Changes to a nanobody against a bacterial ASCH domain protein

The target is a bacterial protein containing an ASCH domain, and the sequence used may be just one domain of it. The site combines an acidic helical face, which also carries aromatic side chains, with neighbouring loops rich in aspartate. The binder is a 113-residue nanobody, numbered sequentially along its chain rather than by an antibody scheme. Every structure and binding outcome described here is computed, not measured.

Target sequence: MIALSIRQPWAWLILNAGKDIENRDWKTPYRGPCLIHASKSATKQDYQDAIDFINCRLDHPIIEVPPIDQFDRGGIVGMVDIVGCTDTSDSPWFVGDYGFVLRNPKPLPFTPYKGRLGFFNVPEIKP

Starting nanobody: DVQLVESGGGLVQPGGSLRLSCAASESVISRYAMAWYRQGPGEQRELVAVIGKIGATDYADSVKGRFTISRDNAKNMVYLLMSNLRPEDTAVYYCNRVFKRPWGQGTQVTVSS

Predicted structure:
Amino acid sequence: MIALSIRQPWAWLILNAGKDIENRDWKTPYRGPCLIHASKSATKQDYQDAIDFINCRLDHPIIEVPPIDQFDRGGIVGMVDIVGCTDTSDSPWFVGDYGFVLRNPKPLPFTPYKGRLGFFNVPEIKP
Amino acid sequence: DVQLVESGGGLVQPGGSLRLSCAASESVISRYAMAWYRQGPGEQRELVAVIGKIGATDYADSVKGRFTISRDNAKNMVYLLMSNLRPEDTAVYYCNRVFKRPWGQGTQVTVSS
């Protein structure tokens, strides 16, 4: 199955908090199921930037994001459907050049897996 | 490389107003969500206001109702209109694309009686 690597806490927000846009500086024609791979790398700056954004961009209720050391990283954490790729959106989650439109988030048991740039194949997990 | 230059800061009395400007060297303003940040003396940077690619705006709770972010894509400009300024608004103000580095020089706002 096709997968995409996403840094924490953004992967967690997709699966738990209704984040329906994945921001990228590249576009895709791909539509269909996609595994969410939580990136191995994480920085305190990326975490703090996400917290500041949530507190500024998202009106009530407050999202309680777990501490940076409590996220699963370096593996598969869930899946979504990619249903679109847009350069315009009213979503507060859309901040970049392109946004992949996400639907049907589904948490999966954590499976350690090496991530790659862009879309990559995880043949061990079937549709 | 995108250069962003902040201007319009200064010394103002409490209750006063200022309009900050952010000029971009390229047409980056139309492609990204843009933001104003501030950093007070001895404080960490905080996100103050965001304007989305199609114009939706959001603000930190500390400035809601007092500050207004706007942009002019044709002029490659982002603005922050600050009203009813308070001493705690004293900071260096920075403009940038959301989540991007590096920071510019910023513009100093000082609110003092």

At the start, the binder's Arg31, Tyr32 and Ala33 in CDR1 lie along the target's loop from Val95 to Asp97. CDR2 reaches from the target's Asp87 and Asp90 to its Cys56 and Arg57. CDR3 meets the target's Trp10, Asp49 and Phe53, and the binder's framework Leu47 rests on target Asp52 and Cys56.

Round 1. F99Y is predicted to weaken binding. The binder's Phe99, in CDR3, packs against the target's Trp10, Asp49 and Phe53, whereas the tyrosine variant has no reliable pose. The added hydroxyl may be too bulky or too polar for this partly aromatic patch. The starting design remains the current lead.

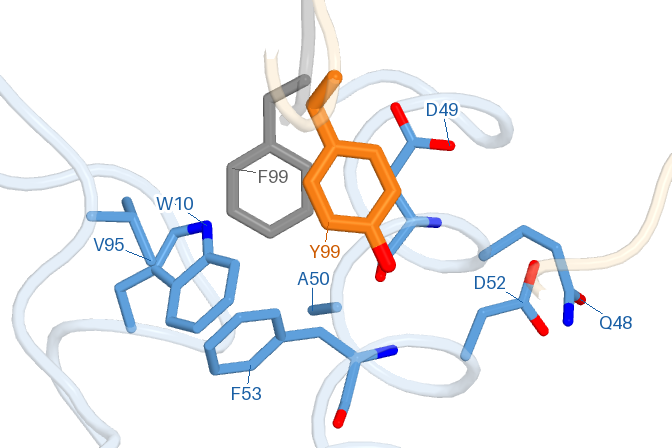
F99Y laid onto the earlier design's pose near target Trp10, Asp49 and Phe53, with the old side chain gray, the new one orange and target residues blue. In every panel, a dashed line is a polar contact in that particular model; some don't hold up in repeat predictions, and the text doesn't count them.

Round 2. For G52E + I54L + R101N, the predicted effect is negative. In the current lead, binder Gly52 grazes target Arg57, binder Ile54 packs against target Asp90, and binder Arg101 forms a salt bridge with target Asp49. The variant cannot be placed with confidence, and the three changes cannot be judged separately.

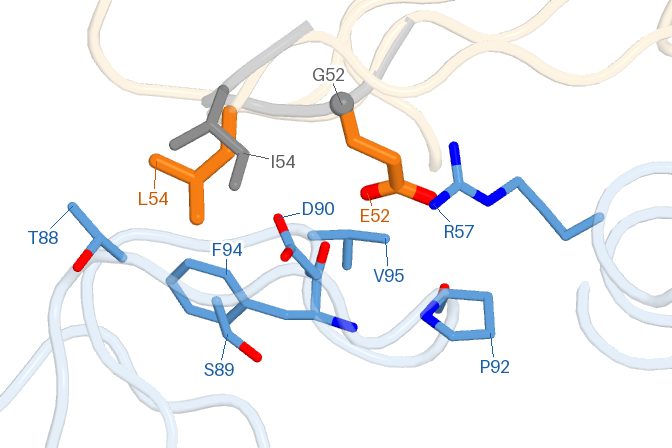
I54L and G52E laid onto the earlier design's pose near target Arg57 and Asp90.

Round 3. A33T + R101I is computed to be unfavorable. The binder's Ala33 packs on target Val95, and their backbones share a hydrogen bond. A branched threonine could crowd that close approach, while isoleucine at binder position 101 cannot pair with target Asp49. With no dependable pose, either explanation is possible.

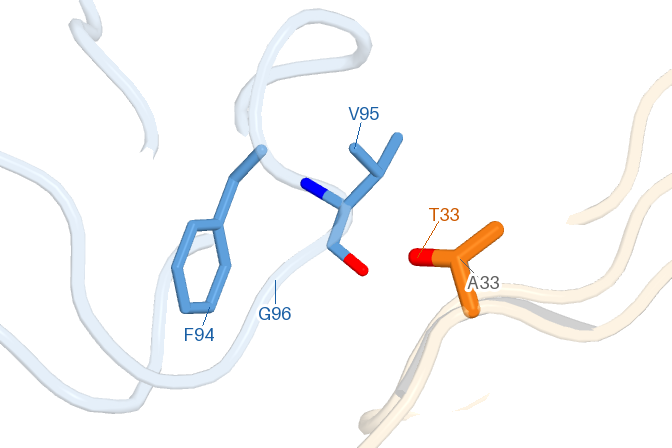
A33T laid onto the earlier design's pose beside target Phe94, Val95 and Gly96.

Round 4. With R101N alone, the modelled interaction gets weaker. Asparagine is shorter than arginine and uncharged, so it cannot reproduce the salt bridge from CDR3 to target Asp49, and no convincing pose emerges. This suggests that the acidic helix favors a long, positive partner, and that this change could have contributed to the result of round 2.

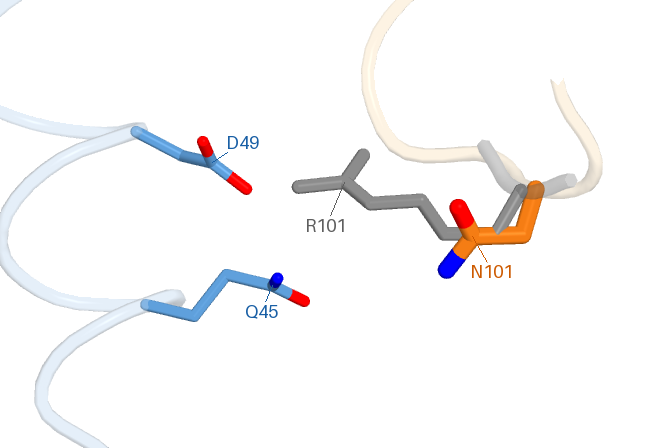
R101N laid onto the earlier design's pose near target Gln45 and Asp49.

Round 5. R31G + I54T + V98W is predicted to weaken binding. Glycine removes the binder side chain that pairs with target Asp97, threonine shortens the one on target Asp90, and tryptophan puts a large ring where binder Val98 meets target Phe53. Lost charge or crowding could be responsible, but the pose is uncertain and no change is isolated.

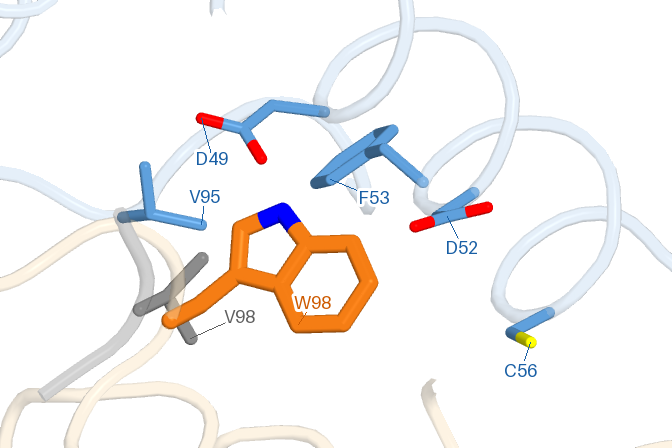
V98W near target Asp49, Phe53 and Val95.

Round 6. The predicted effect of V50T + Y59T + R101K is negative. Before the changes, binder Val50 packs on target Arg57, binder Tyr59 only brushes target Cys56, and binder Arg101 pairs with target Asp49. The variant has no trustworthy pose even though lysine keeps the positive charge. Because two CDR2 changes accompany it, lysine's own effect is unknown.

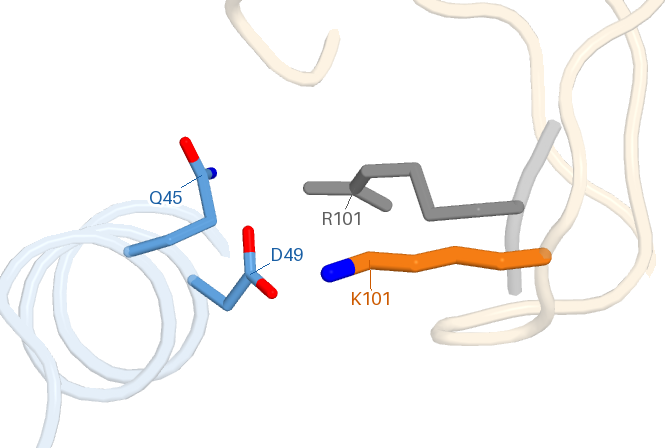
R101K near target Gln45 and Asp49.

Round 7. R31E is computed to be unfavorable. The binder's Arg31 forms a salt bridge with target Asp97, and glutamate would put a negative charge beside that aspartate. No reliable pose is found, consistent with attraction turning into repulsion. The current lead is still the starting design.

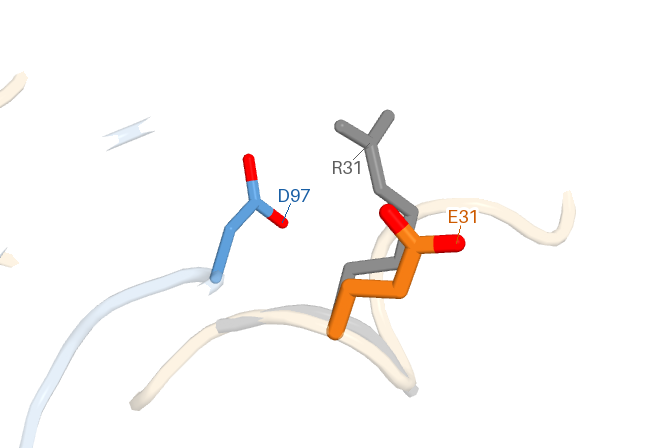
R31E laid onto the earlier design's pose near target Asp97.

Round 8. A56S + F99L is predicted to strengthen binding greatly. The binder's Ala56 has no steady target contact, but Ser56 forms a hydrogen bond with target Arg57. Binder Leu99 packs on the same target residues as phenylalanine: Trp10, Asp49 and Phe53. In the framework, binder Asp61 now packs against and hydrogen-bonds to target His60, although it also nears the like charge of target Asp59. The new polar contacts, an easier fit for the smaller leucine, or both may account for the gain. This variant becomes the current lead.

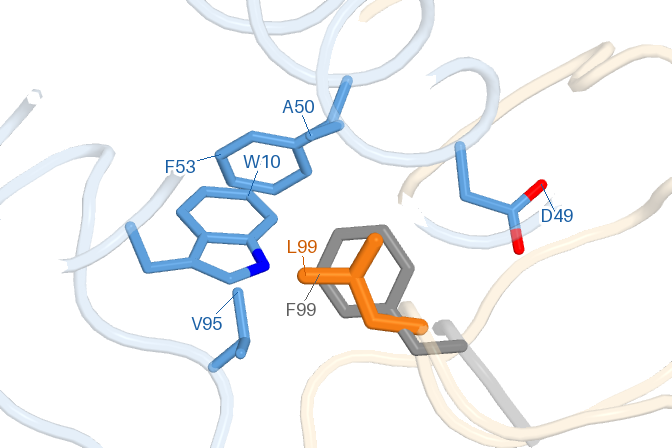
F99L among target Trp10, Asp49 and Phe53.

Round 9. With D58E + L99I, the modelled interaction gets much weaker. The binder's Asp58 packs on target Cys56 and Arg57 and forms a salt bridge with the latter. Glutamate keeps the charge but is longer, while isoleucine at binder position 99 branches closer to the backbone than leucine. The variant has no dependable pose, which suggests that shape matters at one or both positions.

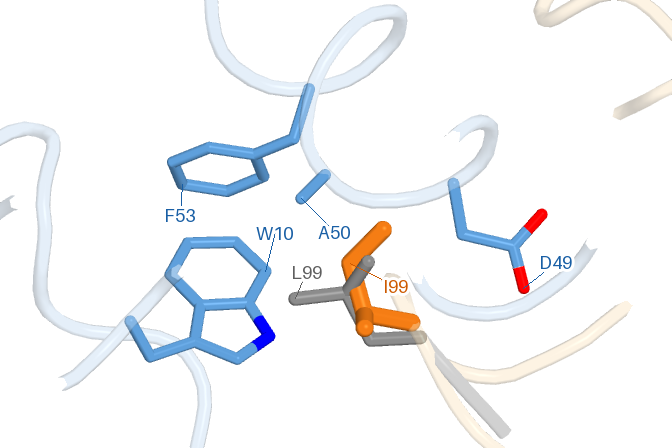
L99I near target Trp10, Asp49 and Phe53.

Round 10. A33S + G52A + D58S leaves predicted binding about the same. Binder Ser33 packs on target Val95 but lacks the backbone hydrogen bond, and binder Ala52, like glycine, only grazes target Arg57. Binder Ser58 keeps the packing on target Cys56 and Arg57, with a hydrogen bond replacing the salt bridge.

Elsewhere, binder Tyr32 gains a hydrogen bond to target Asp97. Binder Lys53 loses its contacts with target Phe94 and the Asp97 backbone, and binder Ser56 loses its bond to target Arg57. Gains and losses may cancel, and the changes are not carried forward.

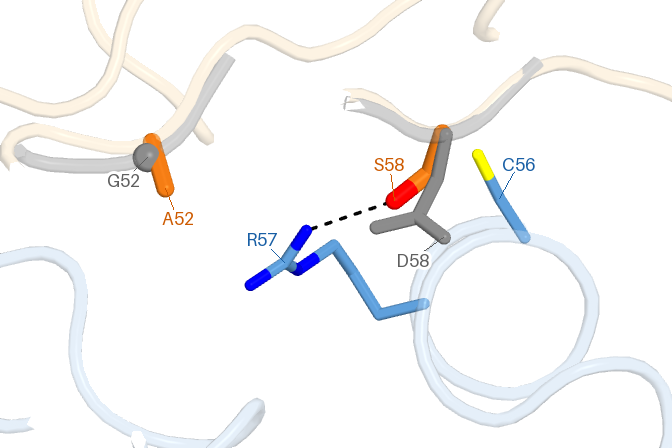
D58S and G52A beside target Cys56 and Arg57.

Round 11. On its own, A33S is computed to be strongly unfavorable. Binder Ser33 keeps both the packing and the backbone hydrogen bond with target Val95, and the only loss is the packing of binder Asp61 on target His60. These contacts do not explain so large a drop. Since round 10 includes the same serine without a net penalty, its effect appears to depend on the surrounding residues.

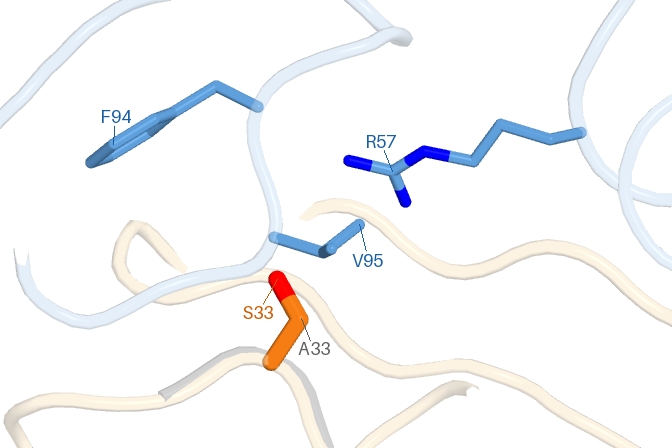
A33S near target Arg57, Phe94 and Val95.

Round 12. The predicted effect of Y32D + L99P is strongly negative. Aspartate replaces a binder ring that packs on target Gly96 and Asp97, bringing like charges together. Proline constrains the CDR3 backbone and lacks leucine's reach toward target Trp10 and Phe53. Either could explain why the variant has no convincing pose.

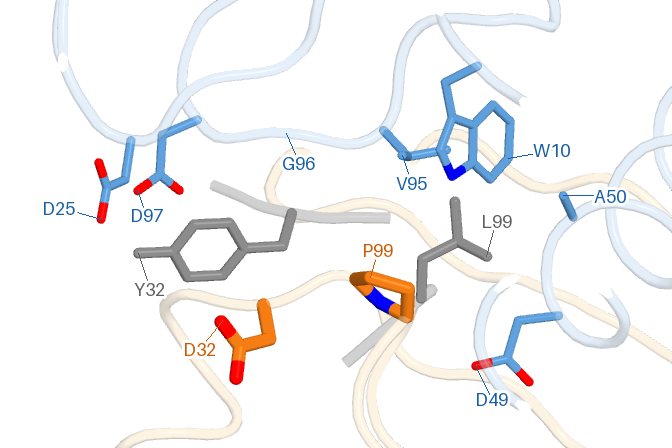
L99P and Y32D with target Trp10, Asp49, Gly96 and Asp97.

Round 13. I54T is predicted to strengthen binding. The binder's Ile54 packs against target Asp90, whereas Thr54 only skims target Thr88, Ser89 and Asp90. A smaller, polar side chain probably suits this hydrophilic loop better than a hydrocarbon pressed against a carboxylate. Its presence in round 5 shows how a combination can hide a useful change. This variant becomes the current lead.

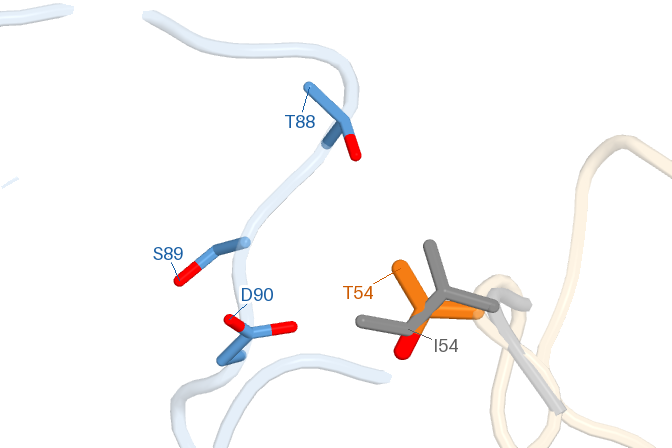
I54T beside target Thr88, Ser89 and Asp90.

Round 14. With A33I + K53H, the modelled interaction gets much weaker. Binder Ile33 loses the backbone bond to target Val95 and makes only glancing contacts. The binder's Lys53 packs on target Phe94 and hydrogen-bonds to the backbone of target Asp87, Gly96 and Asp97, but His53 merely brushes target Ser89.

Binder Arg31 and Tyr32 also lose contacts, and a new salt bridge between binder Arg97 and target Asp97 does not compensate. Extra bulk at position 33 and shorter reach at position 53 are both plausible causes.

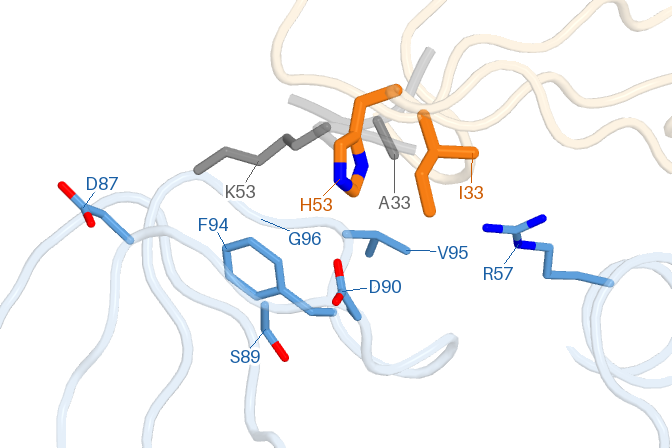
K53H and A33I near target Asp87, Ser89, Phe94 and Val95.

Round 15. D58L is computed to be strongly unfavorable. Leucine can offer target Arg57 neither the salt bridge of binder Asp58 nor the hydrogen bond of serine in round 10, and the variant cannot be placed reliably. This CDR2 position seems to favor a short, polar side chain.

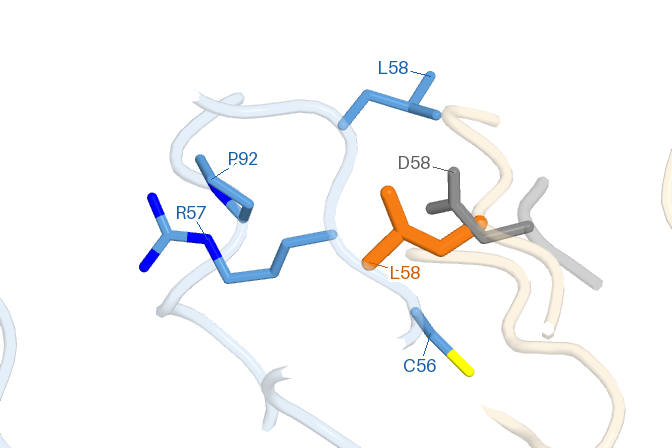
D58L near target Cys56, Arg57 and Pro92.

Round 16. A33S + G52A + T57I is predicted to weaken binding. Binder Ser33 packs on target Val95 without the backbone bond, binder Ala52 grazes target Arg57, and binder position 57 has no steady contact before or after. The binder's Arg31 loses its hold on target Asp97, and its Tyr32 loses a hydrogen bond to target Asp25. New backbone hydrogen bonds, from binder Arg45 to target Gln45 and binder Leu47 to target Asp52, apparently do not offset the looser CDR1.

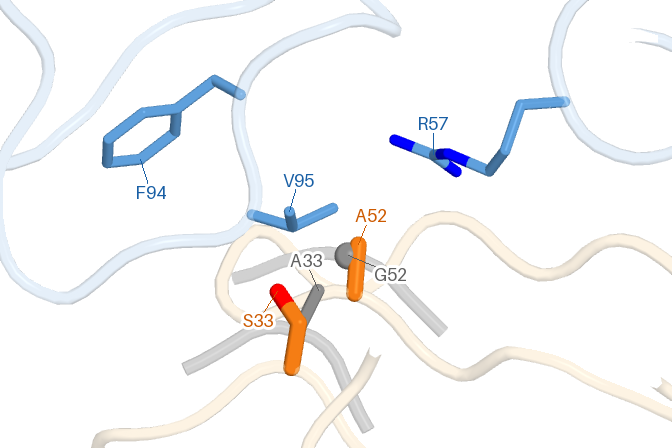
A33S and G52A near target Arg57, Phe94 and Val95.

Round 17. For V28P + G52A + D58S, the predicted effect is positive. Binder position 28 has no steady target contact as either residue, and binder Ala52 stays in light contact with target Arg57. Binder Ser58 keeps the packing on target Cys56 and Arg57 and hydrogen-bonds to the arginine. Binder Arg97 gains a salt bridge to target Asp25, while binder Tyr32 loses contact with target Asp25 and Gly96, and binder Lys53 loses its bond to that glycine.

Proline may stiffen CDR1, and removing an aspartate may suit an acidic target, but no change can be credited alone. This variant becomes the current lead.

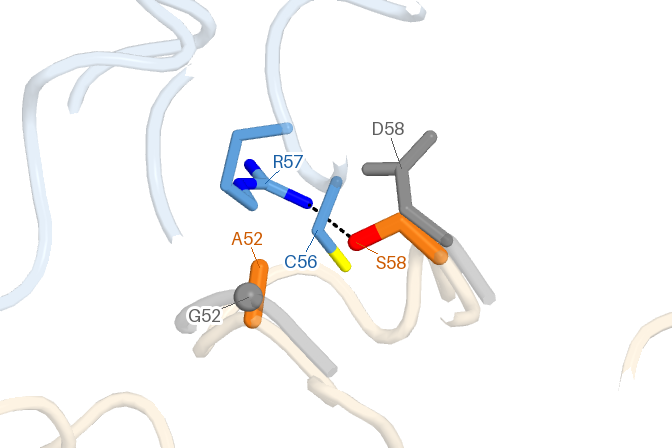
D58S and G52A next to target Cys56 and Arg57.

Round 18. With V50E, the modelled interaction gets much weaker. Binder Val50 packs on target Arg57, and Glu50 forms a salt bridge with it instead. However, binder Ser58 loses its packing and hydrogen bond with that arginine, and binder Ala33 loses its backbone bond to target Val95. The longer, charged side chain probably disturbs neighbouring contacts worth more than the new ion pair.

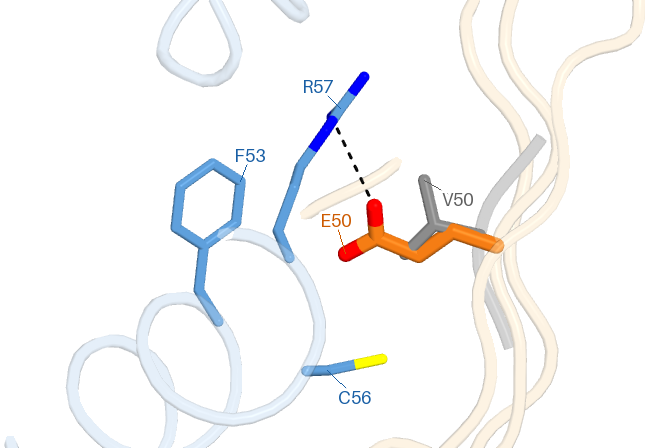
V50E near target Phe53, Cys56 and Arg57.

Round 19. R31N + T54I is computed to be unfavorable. Binder Asn31 only grazes target Asp97, where arginine forms a salt bridge, and binder Ile54 again packs on target Asp90. Binder Arg97 picks up a salt bridge to target Asp97, but the backbone bond between binder Ala33 and target Val95 is lost. The result agrees with rounds 7 and 13, though it does not separate the two changes.

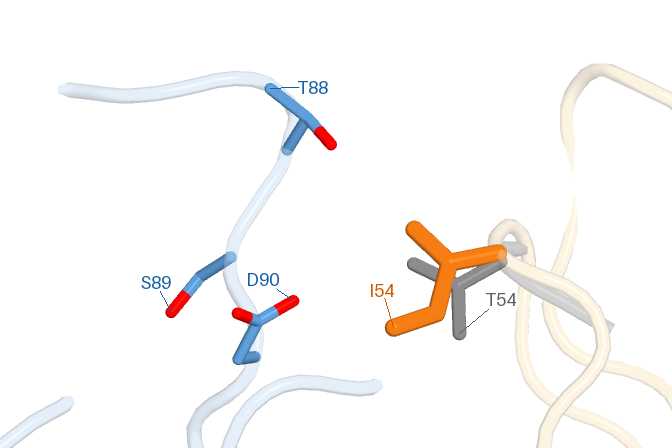
T54I beside target Thr88, Ser89 and Asp90.

The best design overall comes from round 17 and carries V28P + G52A + I54T + A56S + D58S + F99L. It has a confidently modelled interface and is predicted to bind far more strongly than the starting nanobody.

Final nanobody: DVQLVESGGGLVQPGGSLRLSCAASESPISRYAMAWYRQGPGEQRELVAVIAKTGSTSYADSVKGRFTISRDNAKNMVYLLMSNLRPEDTAVYYCNRVLKRPWGQGTQVTVSS

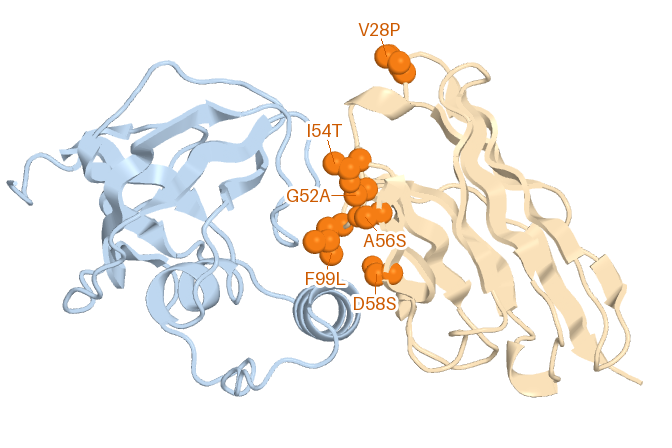
The whole final complex, with the target pale blue, the binder pale orange and side chains that differ from the start as orange spheres.

The predictions favor a binder that meets this target's aspartates with long, positive side chains. In the final model, binder Arg31 pairs with target Asp97, and binder Arg101 with target Asp46 and Asp49. The binder's Arg97 and Lys100 pair with target Asp25, and its Lys64 with target Asp59, although those three positions are never varied. Binder Lys53 reaches the backbone of target Asp87 and Asp97.

Around these charges, the predictions favor compact side chains. The binder's Val98 and Leu99 cover target Phe53, with the leucine also reaching target Trp10, and binder Ala33 lies backbone to backbone with target Val95. Target Arg57 is best served by valine at binder position 50 and a short polar residue, serine or aspartate, at position 58. Near target Asp90, threonine is preferred to isoleucine at binder position 54.

The single changes that the predictions argue against are glutamate at binder position 31 or 50, serine at 33, leucine at 58, tyrosine at 99 and asparagine at 101. Even an added salt bridge is computed to be unfavorable here when it comes at the cost of neighbouring contacts.